The nanobody covers a patch of helix and loop on a ComEA family DNA-binding protein from Cellvibrionales (the sequence may be a single domain of it). This surface offers tyrosine rings, exposed backbone and several negatively charged glutamates.

Target: MGLMVMCFGALPMTSFAETPVNINLATAESLAEALEGVGLAKATRIIEYREAYGPFEQIEELASVQGIGQATIDKNRDVIRLQ

Starting nanobody: QVQLVESGGGLVQAGGSLRLSCAVSGRTDSIYRLGWFRQAPGKEREFVAGIRVRSGSTYVADSAKGRFTISRDNAKNSVYLQMDSLKPEDTALYYCAAELSPASIEPRPGDPFSYWGQGTQVTVSS

Backbone model:
Amino acid sequence: MGLMVMCFGALPMTSFAETPVNINLATAESLAEALEGVGLAKATRIIEYREAYGPFEQIEELASVQGIGQATIDKNRDVIRLQ
Amino acid sequence: QVQLVESGGGLVQAGGSLRLSCAVSGRTDSIYRLGWFRQAPGKEREFVAGIRVRSGSTYVADSAKGRFTISRDNAKNSVYLQMDSLKPEDTALYYCAAELSPASIEPRPGDPFSYWGQGTQVTVSS
Repeated sequence: MGLMVMCFGALPMTSFAETPVNINLATAESLAEALEGVGLAKATRIIEYREAYGPFEQIEELASVQGIGQATIDKNRDVIRLQ
Repeated sequence: QVQLVESGGGLVQAGGSLRLSCAVSGRTDSIYRLGWFRQAPGKEREFVAGIRVRSGSTYVADSAKGRFTISRDNAKNSVYLQMDSLKPEDTALYYCAAELSPASIEPRPGDPFSYWGQGTQVTVSS
């Protein structure tokens, strides 16, 4: 007579892999959540930029957005997607 | 420094066509994008069209989509705005502008386009 002491058949997925964000499609809320150093004001300016001048073609183009510089881009590089 | 000189403006009847030219000179190796803006009397300056220097990809604002085409001649260091099916509301002073490469610029408080021409007047009569 044996009882299975361990009945934890499903491991929780506790992966903390960074959540990617598509800067050409994401909402301001999603941008602000995903991008460190980018609050809602800067995220709104990202959206305003891409609507005014067209989709971003390279990650470095984020530096054309008011208040975003190379340091912000570098700390978020692994999560930024164009497609 | 980048210098931009527009030409080709003038008076044209509604439904007509006009081609603007912009001669680009100076330190052109750092230019990321060239564009056309316009400003009508009493209105804010607005983006019309842009072309990325390296990829050649273009973007035209909704107000001009289907009617205006931007192009570039690399050999002549010139950018053009072909304007077809002109309307009286297209009457404005048209500016050529340049955006420098984003990687070479610190965060800035203002407009991404930092170099501007003097403008060329386009007047569309009814």

Numbering runs sequentially along each chain and follows no antibody scheme. At the start, the binder's F37, F47, Y59, P112 and F113 gather around target Y53. Binder Y32, R33 and R52 engage target E61, while R52, S55 and S57 in CDR2 meet target E57. From CDR3, E99 reaches target Y49 and S64, and P102 rests on target E60 and E61.

Each effect reflects how a structure prediction model rates the interface, so structures and outcomes alike are computed, not measured. All substitutions are made in the binder, on the running best.

## Design 1: position 106

Changing E to R at position 106 is predicted to impair binding. This CDR3 glutamate has no stable target contact, and the arginine only grazes target A63. Elsewhere, binder E99 loses its hydrogen bond to target S64, so the cost may be indirect.

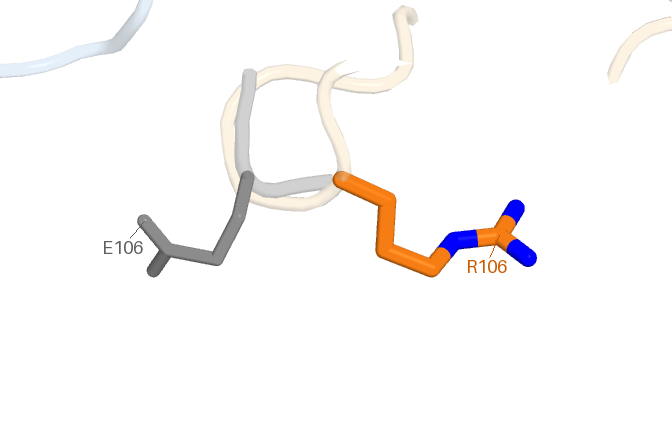
E to R at position 106, old side chain gray and new one orange, with no target residue (blue in close-ups) near enough to be drawn. Each close-up shows one of several predicted models, with close polar atoms joined by dashes; some don't hold up in repeat predictions, and the text doesn't count them.

## Design 2: position 33

With R to W at position 33, in CDR1, predicted affinity decreases sharply. The arginine hydrogen bonds to target Y49 and the backbone of target Y53, and forms a salt bridge with target E61. The variant has no reliable pose, plausibly because tryptophan cannot reproduce that charged, polar network.

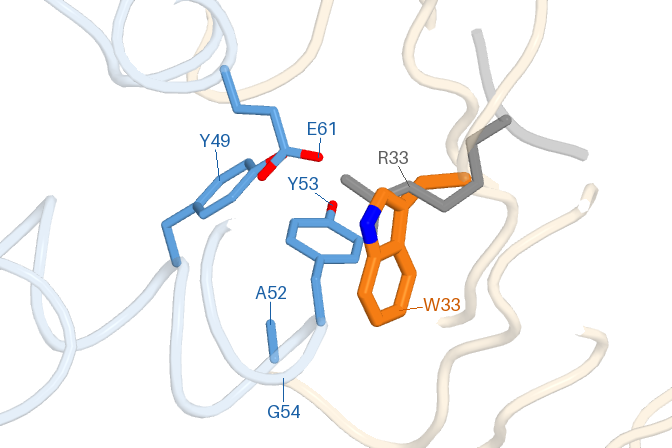
R to W at position 33, with target Y49, Y53 and E61.

## Design 3: position 112

P to Y at position 112 scores far below the running best. The CDR3 proline sits against target Y49 and Y53, whereas the tyrosine variant cannot be placed with confidence. A larger ring may not fit here, or the loop may need proline's rigidity.

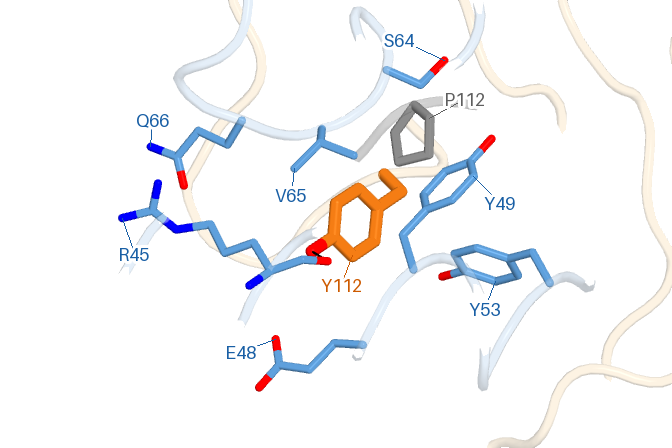
P to Y at position 112, among target residues including Y49, Y53 and S64.

## Design 4: position 99

Substituting E to S at position 99 is predicted to diminish binding. The CDR3 glutamate hydrogen bonds to target Y49 and S64, while serine makes no lasting contact. Its hydroxyl can form such bonds, but the side chain is probably too short to reach.

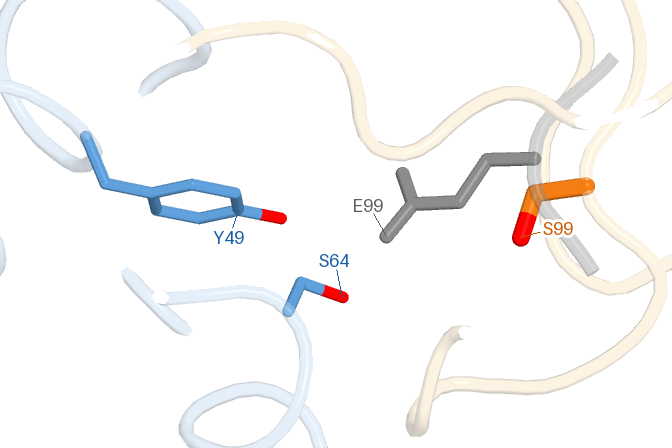
E to S at position 99, with target Y49 and S64.

## Design 5: positions 59, 106 and 111

Together, Y to W at position 59, E to D at position 106 and D to N at position 111 are predicted to improve binding. In CDR2, tryptophan retains tyrosine's packing against target Y53 and G54, adds P55, and hydrogen bonds to the target backbone at A52 instead of E51. In CDR3, position 106 still lacks a steady contact and position 111 still just brushes target Y53.

The broader ring is the likeliest contributor, though no substitution is isolated. All three carry forward.

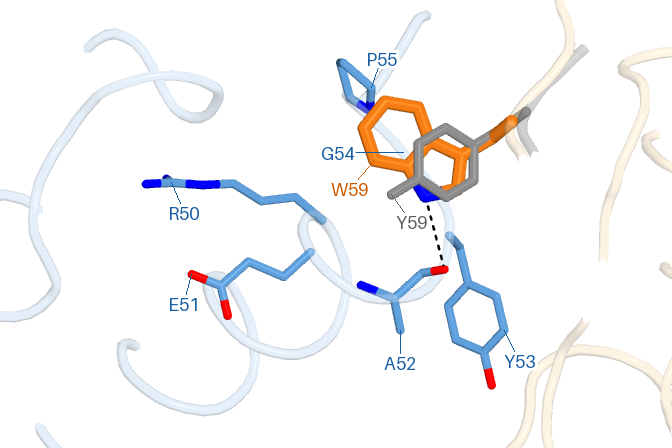
Y to W at position 59, beside target R50 through P55.

## Design 6: position 33

R to F at position 33 is predicted to be very harmful. Phenylalanine leans on target Y53 but supplies neither arginine's hydrogen bonds nor its salt bridge. The binder shifts, and its Y32 loses target Q58 and E61. New hydrogen bonds from binder R52 to the target backbone at Y53 and G54 apparently cannot compensate.

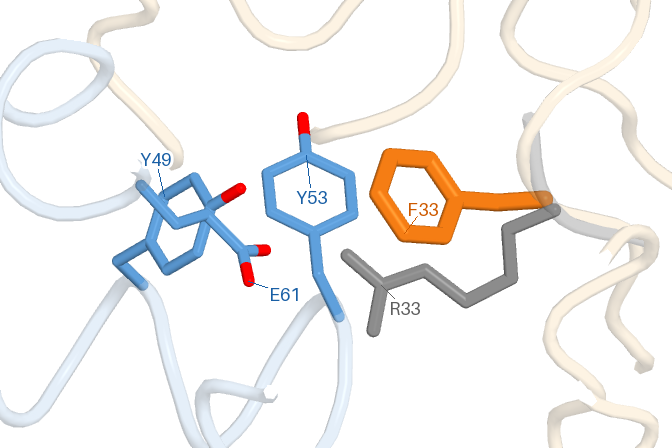
R to F at position 33, with target Y49, Y53 and E61 and the old binder overlaid on the new pose.

## Design 7: position 32

Predicted affinity decreases greatly with Y to D at position 32. The CDR1 tyrosine lies against target Q58 and E61 and hydrogen bonds to the latter. Aspartate instead brings a negative charge close to that glutamate, suggesting repulsion on top of lost packing. Hydrogen bonds from binder W59 to target A52 and binder E99 to target S64 also disappear.

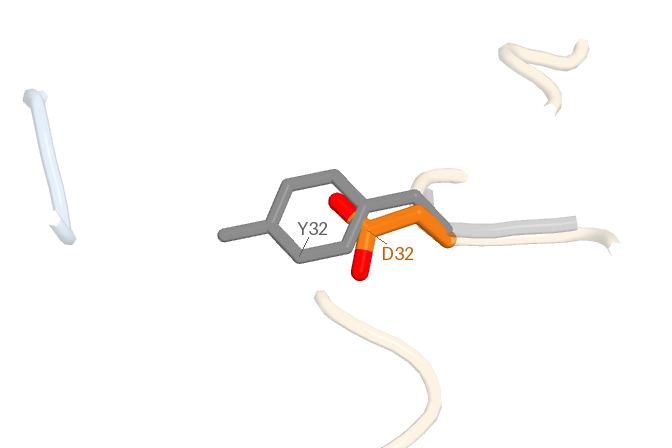
Y to D at position 32, with the old binder overlaid on the new pose and no target residue near enough to draw.

## Design 8: position 59

The design with W to V at position 59 scores far below the running best. Tryptophan spans target Y53, G54 and P55 and bonds to the A52 backbone, whereas valine only skims Y53 and G54. Binder R33 also loses its hydrogen bond to the target backbone. This stretch seems to need a broad ring, which a small hydrophobic group cannot replace.

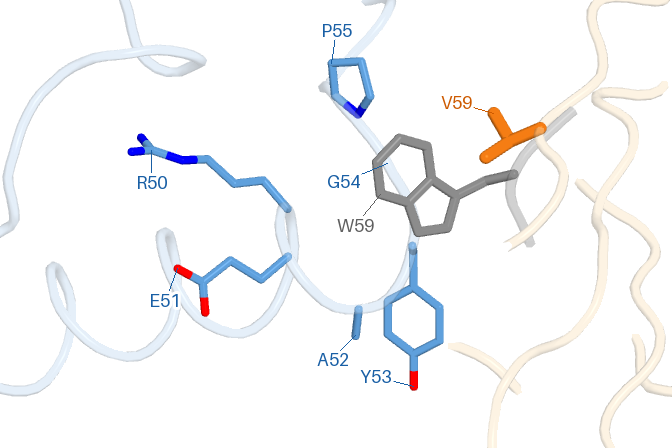
W to V at position 59, beside target R50 through P55.

## Design 9: position 32

Y to L at position 32 is predicted to boost binding. Leucine stays against target E61 but gives up tyrosine's hydrogen bond and its contact with target Q58. Binder E99 gains a hydrogen bond to target Y49, though it also comes near the like charge of target E61.

These contacts do not clearly explain the gain, but the tyrosine hydroxyl appears dispensable. L32 joins the running best.

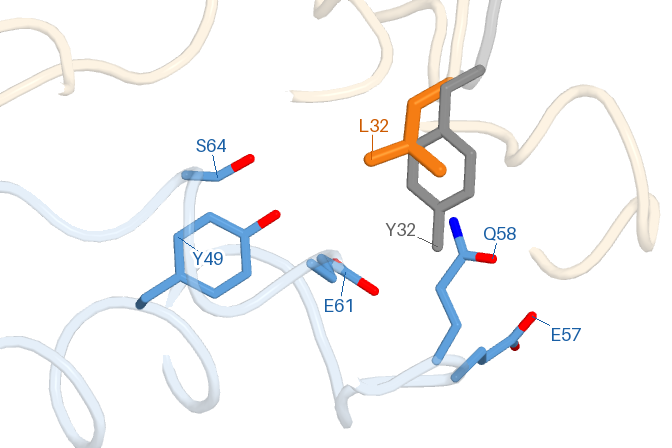
Y to L at position 32, with target residues including Q58 and E61.

## Design 10: position 99

Changing E to L at position 99 is predicted to be harmful. Leucine removes the negative charge near target E61 and still touches target Y49 and S64, but cannot hydrogen bond to their hydroxyls. Losing those bonds seems to outweigh any relief from repulsion.

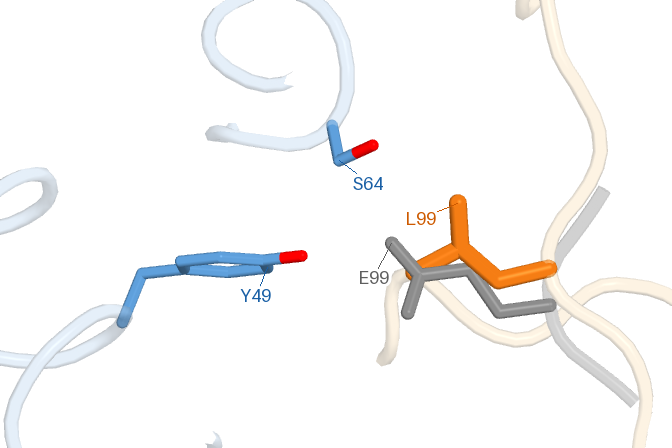
E to L at position 99, with target Y49 and S64.

## Design 11: position 99

With E to Q at position 99, predicted affinity increases. Glutamine has glutamate's reach and keeps the hydrogen bonds to target Y49 and S64, without placing a negative charge beside target E61. That combination probably explains the gain, since serine and leucine remove the charge but sacrifice the bonds. Binder R33 loses its hydrogen bond to the backbone of target Y53, but Q99 carries forward.

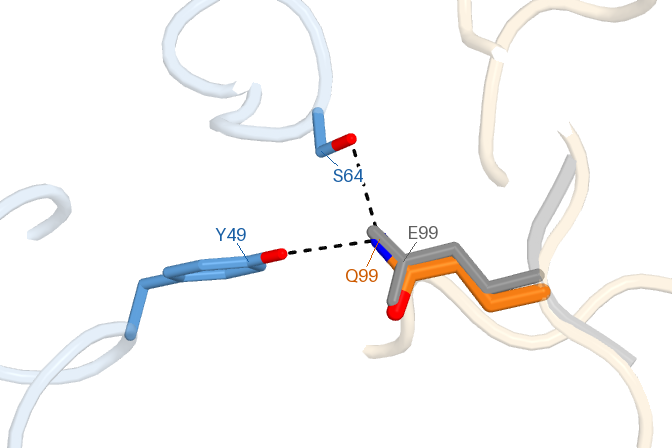
E to Q at position 99, with target Y49 and S64.

## Design 12: position 33

R to I at position 33 scores below the running best. Arginine's hydrogen bond to target Y49 and salt bridge to target E61 give way to glancing contacts, and binder R52 loses its salt bridge to target E57. Binder A103 and P112 now settle against target S64, which may cushion the loss.

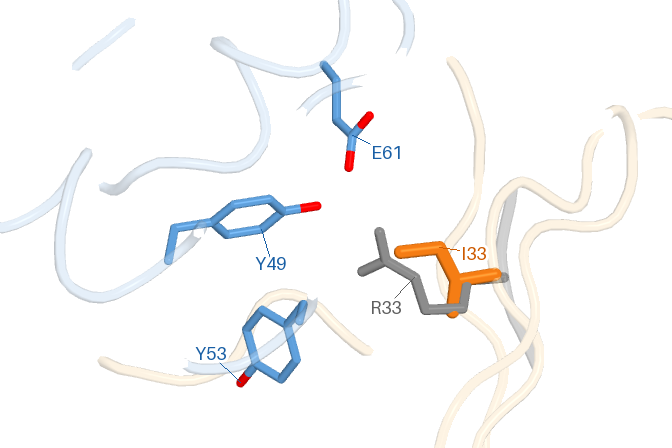
R to I at position 33, with target Y49, Y53 and E61.

## Design 13: positions 52, 55 and 102

Combining R to K at position 52, S to D at position 55 and P to K at position 102 is predicted to impair binding severely. Beforehand, binder R52 forms salt bridges with target E57 and E61 and bonds to the backbone of target P55. Binder S55 hydrogen bonds to target E57, and binder P102 rests on target A63.

No dependable pose emerges for the variant. Lysine may not match arginine's spread of contacts, and aspartate may repel target E57, but the effects cannot be separated.

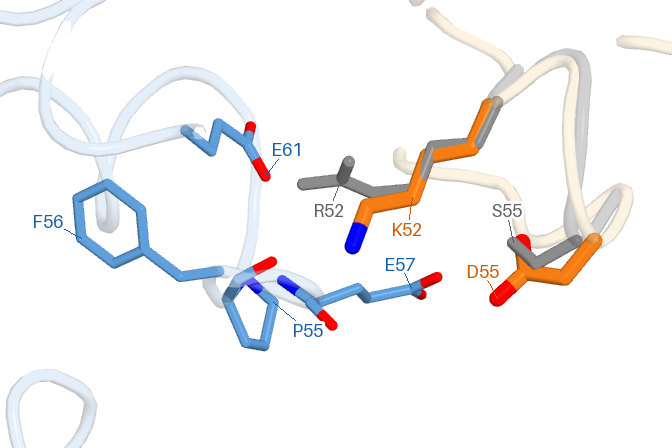
R to K at position 52 and S to D at position 55, overlaid on the earlier pose, with target P55, F56, E57 and E61.

## Design 14: positions 33, 55 and 57

With R to H at position 33, S to D at position 55 and S to V at position 57, predicted affinity decreases steeply. The arginine holds target Y49 and E61, and both serines hydrogen bond to target E57. The new complex is too uncertain to read, though disturbing the partners of both glutamates at once is a plausible cause.

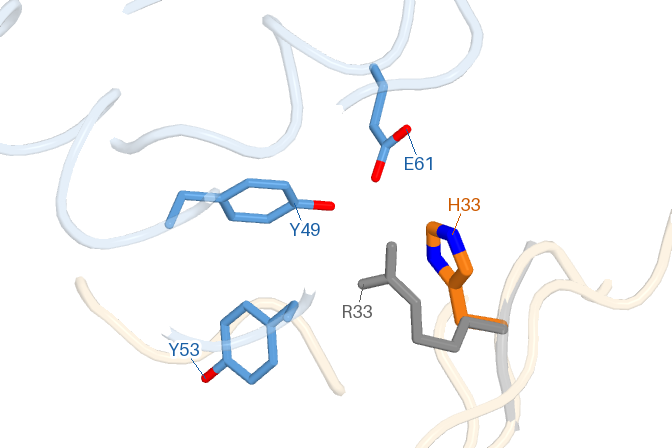
R to H at position 33, overlaid on the earlier pose, with target Y49, Y53 and E61.

## Design 15: positions 57, 102 and 110

S to D at position 57, P to T at position 102 and G to L at position 110 are jointly predicted to diminish binding. Aspartate replaces a hydrogen bond to target E57 with a nearby like charge. In CDR3, threonine loses proline's packing against target A63, and leucine loses glycine's faint contact with target Y53 and Q66. Both repulsion and lost packing could contribute.

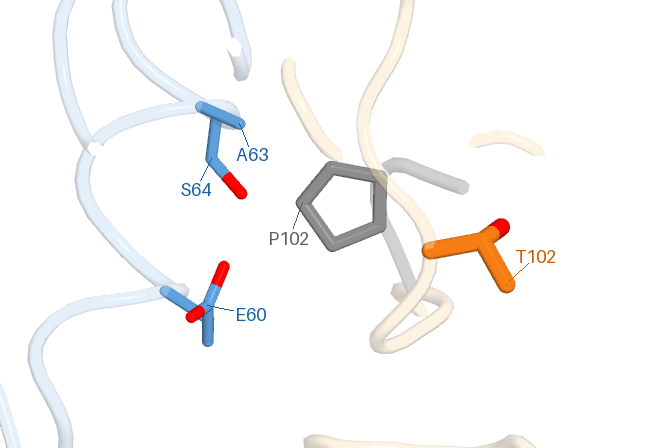
P to T at position 102, with target E60, A63 and S64.

## Design 16: position 33

R to A at position 33 is predicted to impair binding greatly. A methyl group cannot replace arginine's bonds to target Y49 and E61, and the variant has no trustworthy pose. Since alanine is small, crowding alone is unlikely to explain this position's sensitivity.

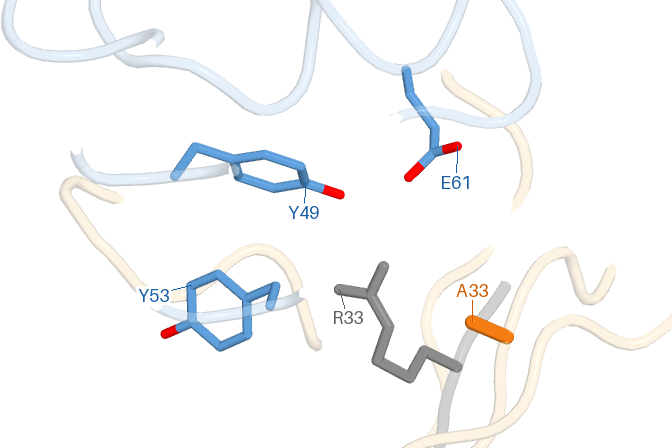
R to A at position 33, with target Y49, Y53 and E61.

## Design 17: positions 33, 55 and 110

The combination of R to P at position 33, S to N at position 55 and G to D at position 110 scores far below the running best. It replaces the arginine bonded to target Y49 and E61, a serine bonded to target E57, and a glycine grazing target Y53 and Q66. The binder's placement becomes uncertain. Losing the arginine could suffice, although the other substitutions may add to the cost.

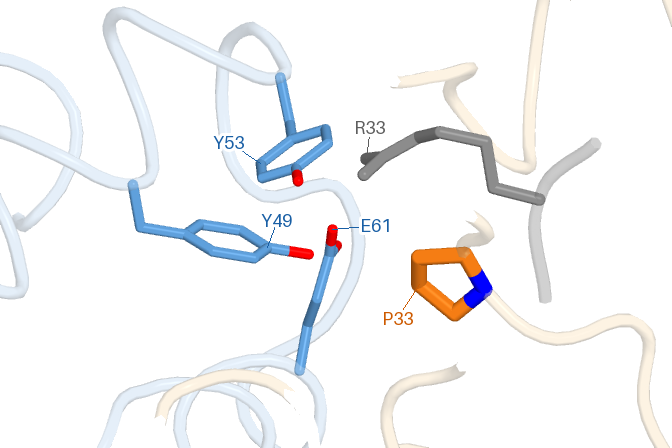
R to P at position 33, with target Y49, Y53 and E61.

## Design 18: position 107

P to Y at position 107 is predicted to be harmless, scoring about level with the running best. The CDR3 proline only brushes target A63, and tyrosine touches target A63 and S64 just as lightly, while binder F47 gains contact with target A52. This peripheral site seems to have room for a ring without benefiting from it. The running best keeps proline.

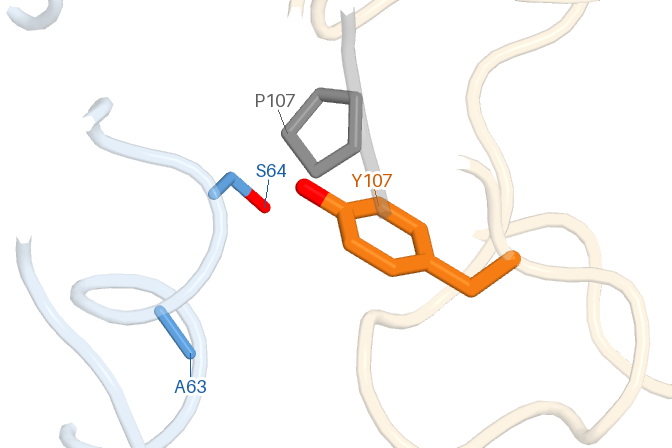
P to Y at position 107, with target A63 and S64 and the old binder overlaid on the new pose.

## What the predictions favor

The best overall is design 11, which scores far above the start and has a confidently predicted interface. It carries Y to L at position 32, Y to W at position 59, E to Q at position 99, E to D at position 106 and D to N at position 111.

Final nanobody: QVQLVESGGGLVQAGGSLRLSCAVSGRTDSILRLGWFRQAPGKEREFVAGIRVRSGSTWVADSAKGRFTISRDNAKNSVYLQMDSLKPEDTALYYCAAQLSPASIDPRPGNPFSYWGQGTQVTVSS

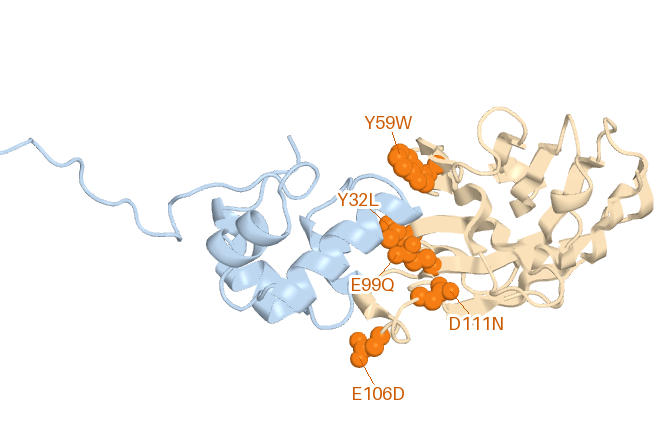
The whole final complex, with the target pale blue, the binder pale orange and side chains that differ from the start as orange spheres.

Opposite target E57 and E61, the predictions favor positive charges and hydrogen bond donors. Binder R33 is the clearest case, since every replacement tried lowers predicted affinity. Binder R52, S55 and S57 also look worth keeping, although they are changed only in combinations.

Along target Y53 to P55, the predictions favor a large aromatic at binder position 59, with tryptophan in the best design. Binder F47, P112 and F113 complete the packing around target Y53. Near target E61, the preferred binder residues are nonpolar leucine at position 32 and glutamine at position 99, which is neutral and long enough to hydrogen bond to target Y49 and S64. Binder D106 and N111 have no demonstrated benefit of their own.

The predictions argue against removing binder R33, shrinking position 59, putting a bulky ring at 112 or giving up the hydrogen bonds at 99. They also disfavor acidic side chains facing the target's glutamates, at binder positions 32 and 99 and possibly at 55 and 57.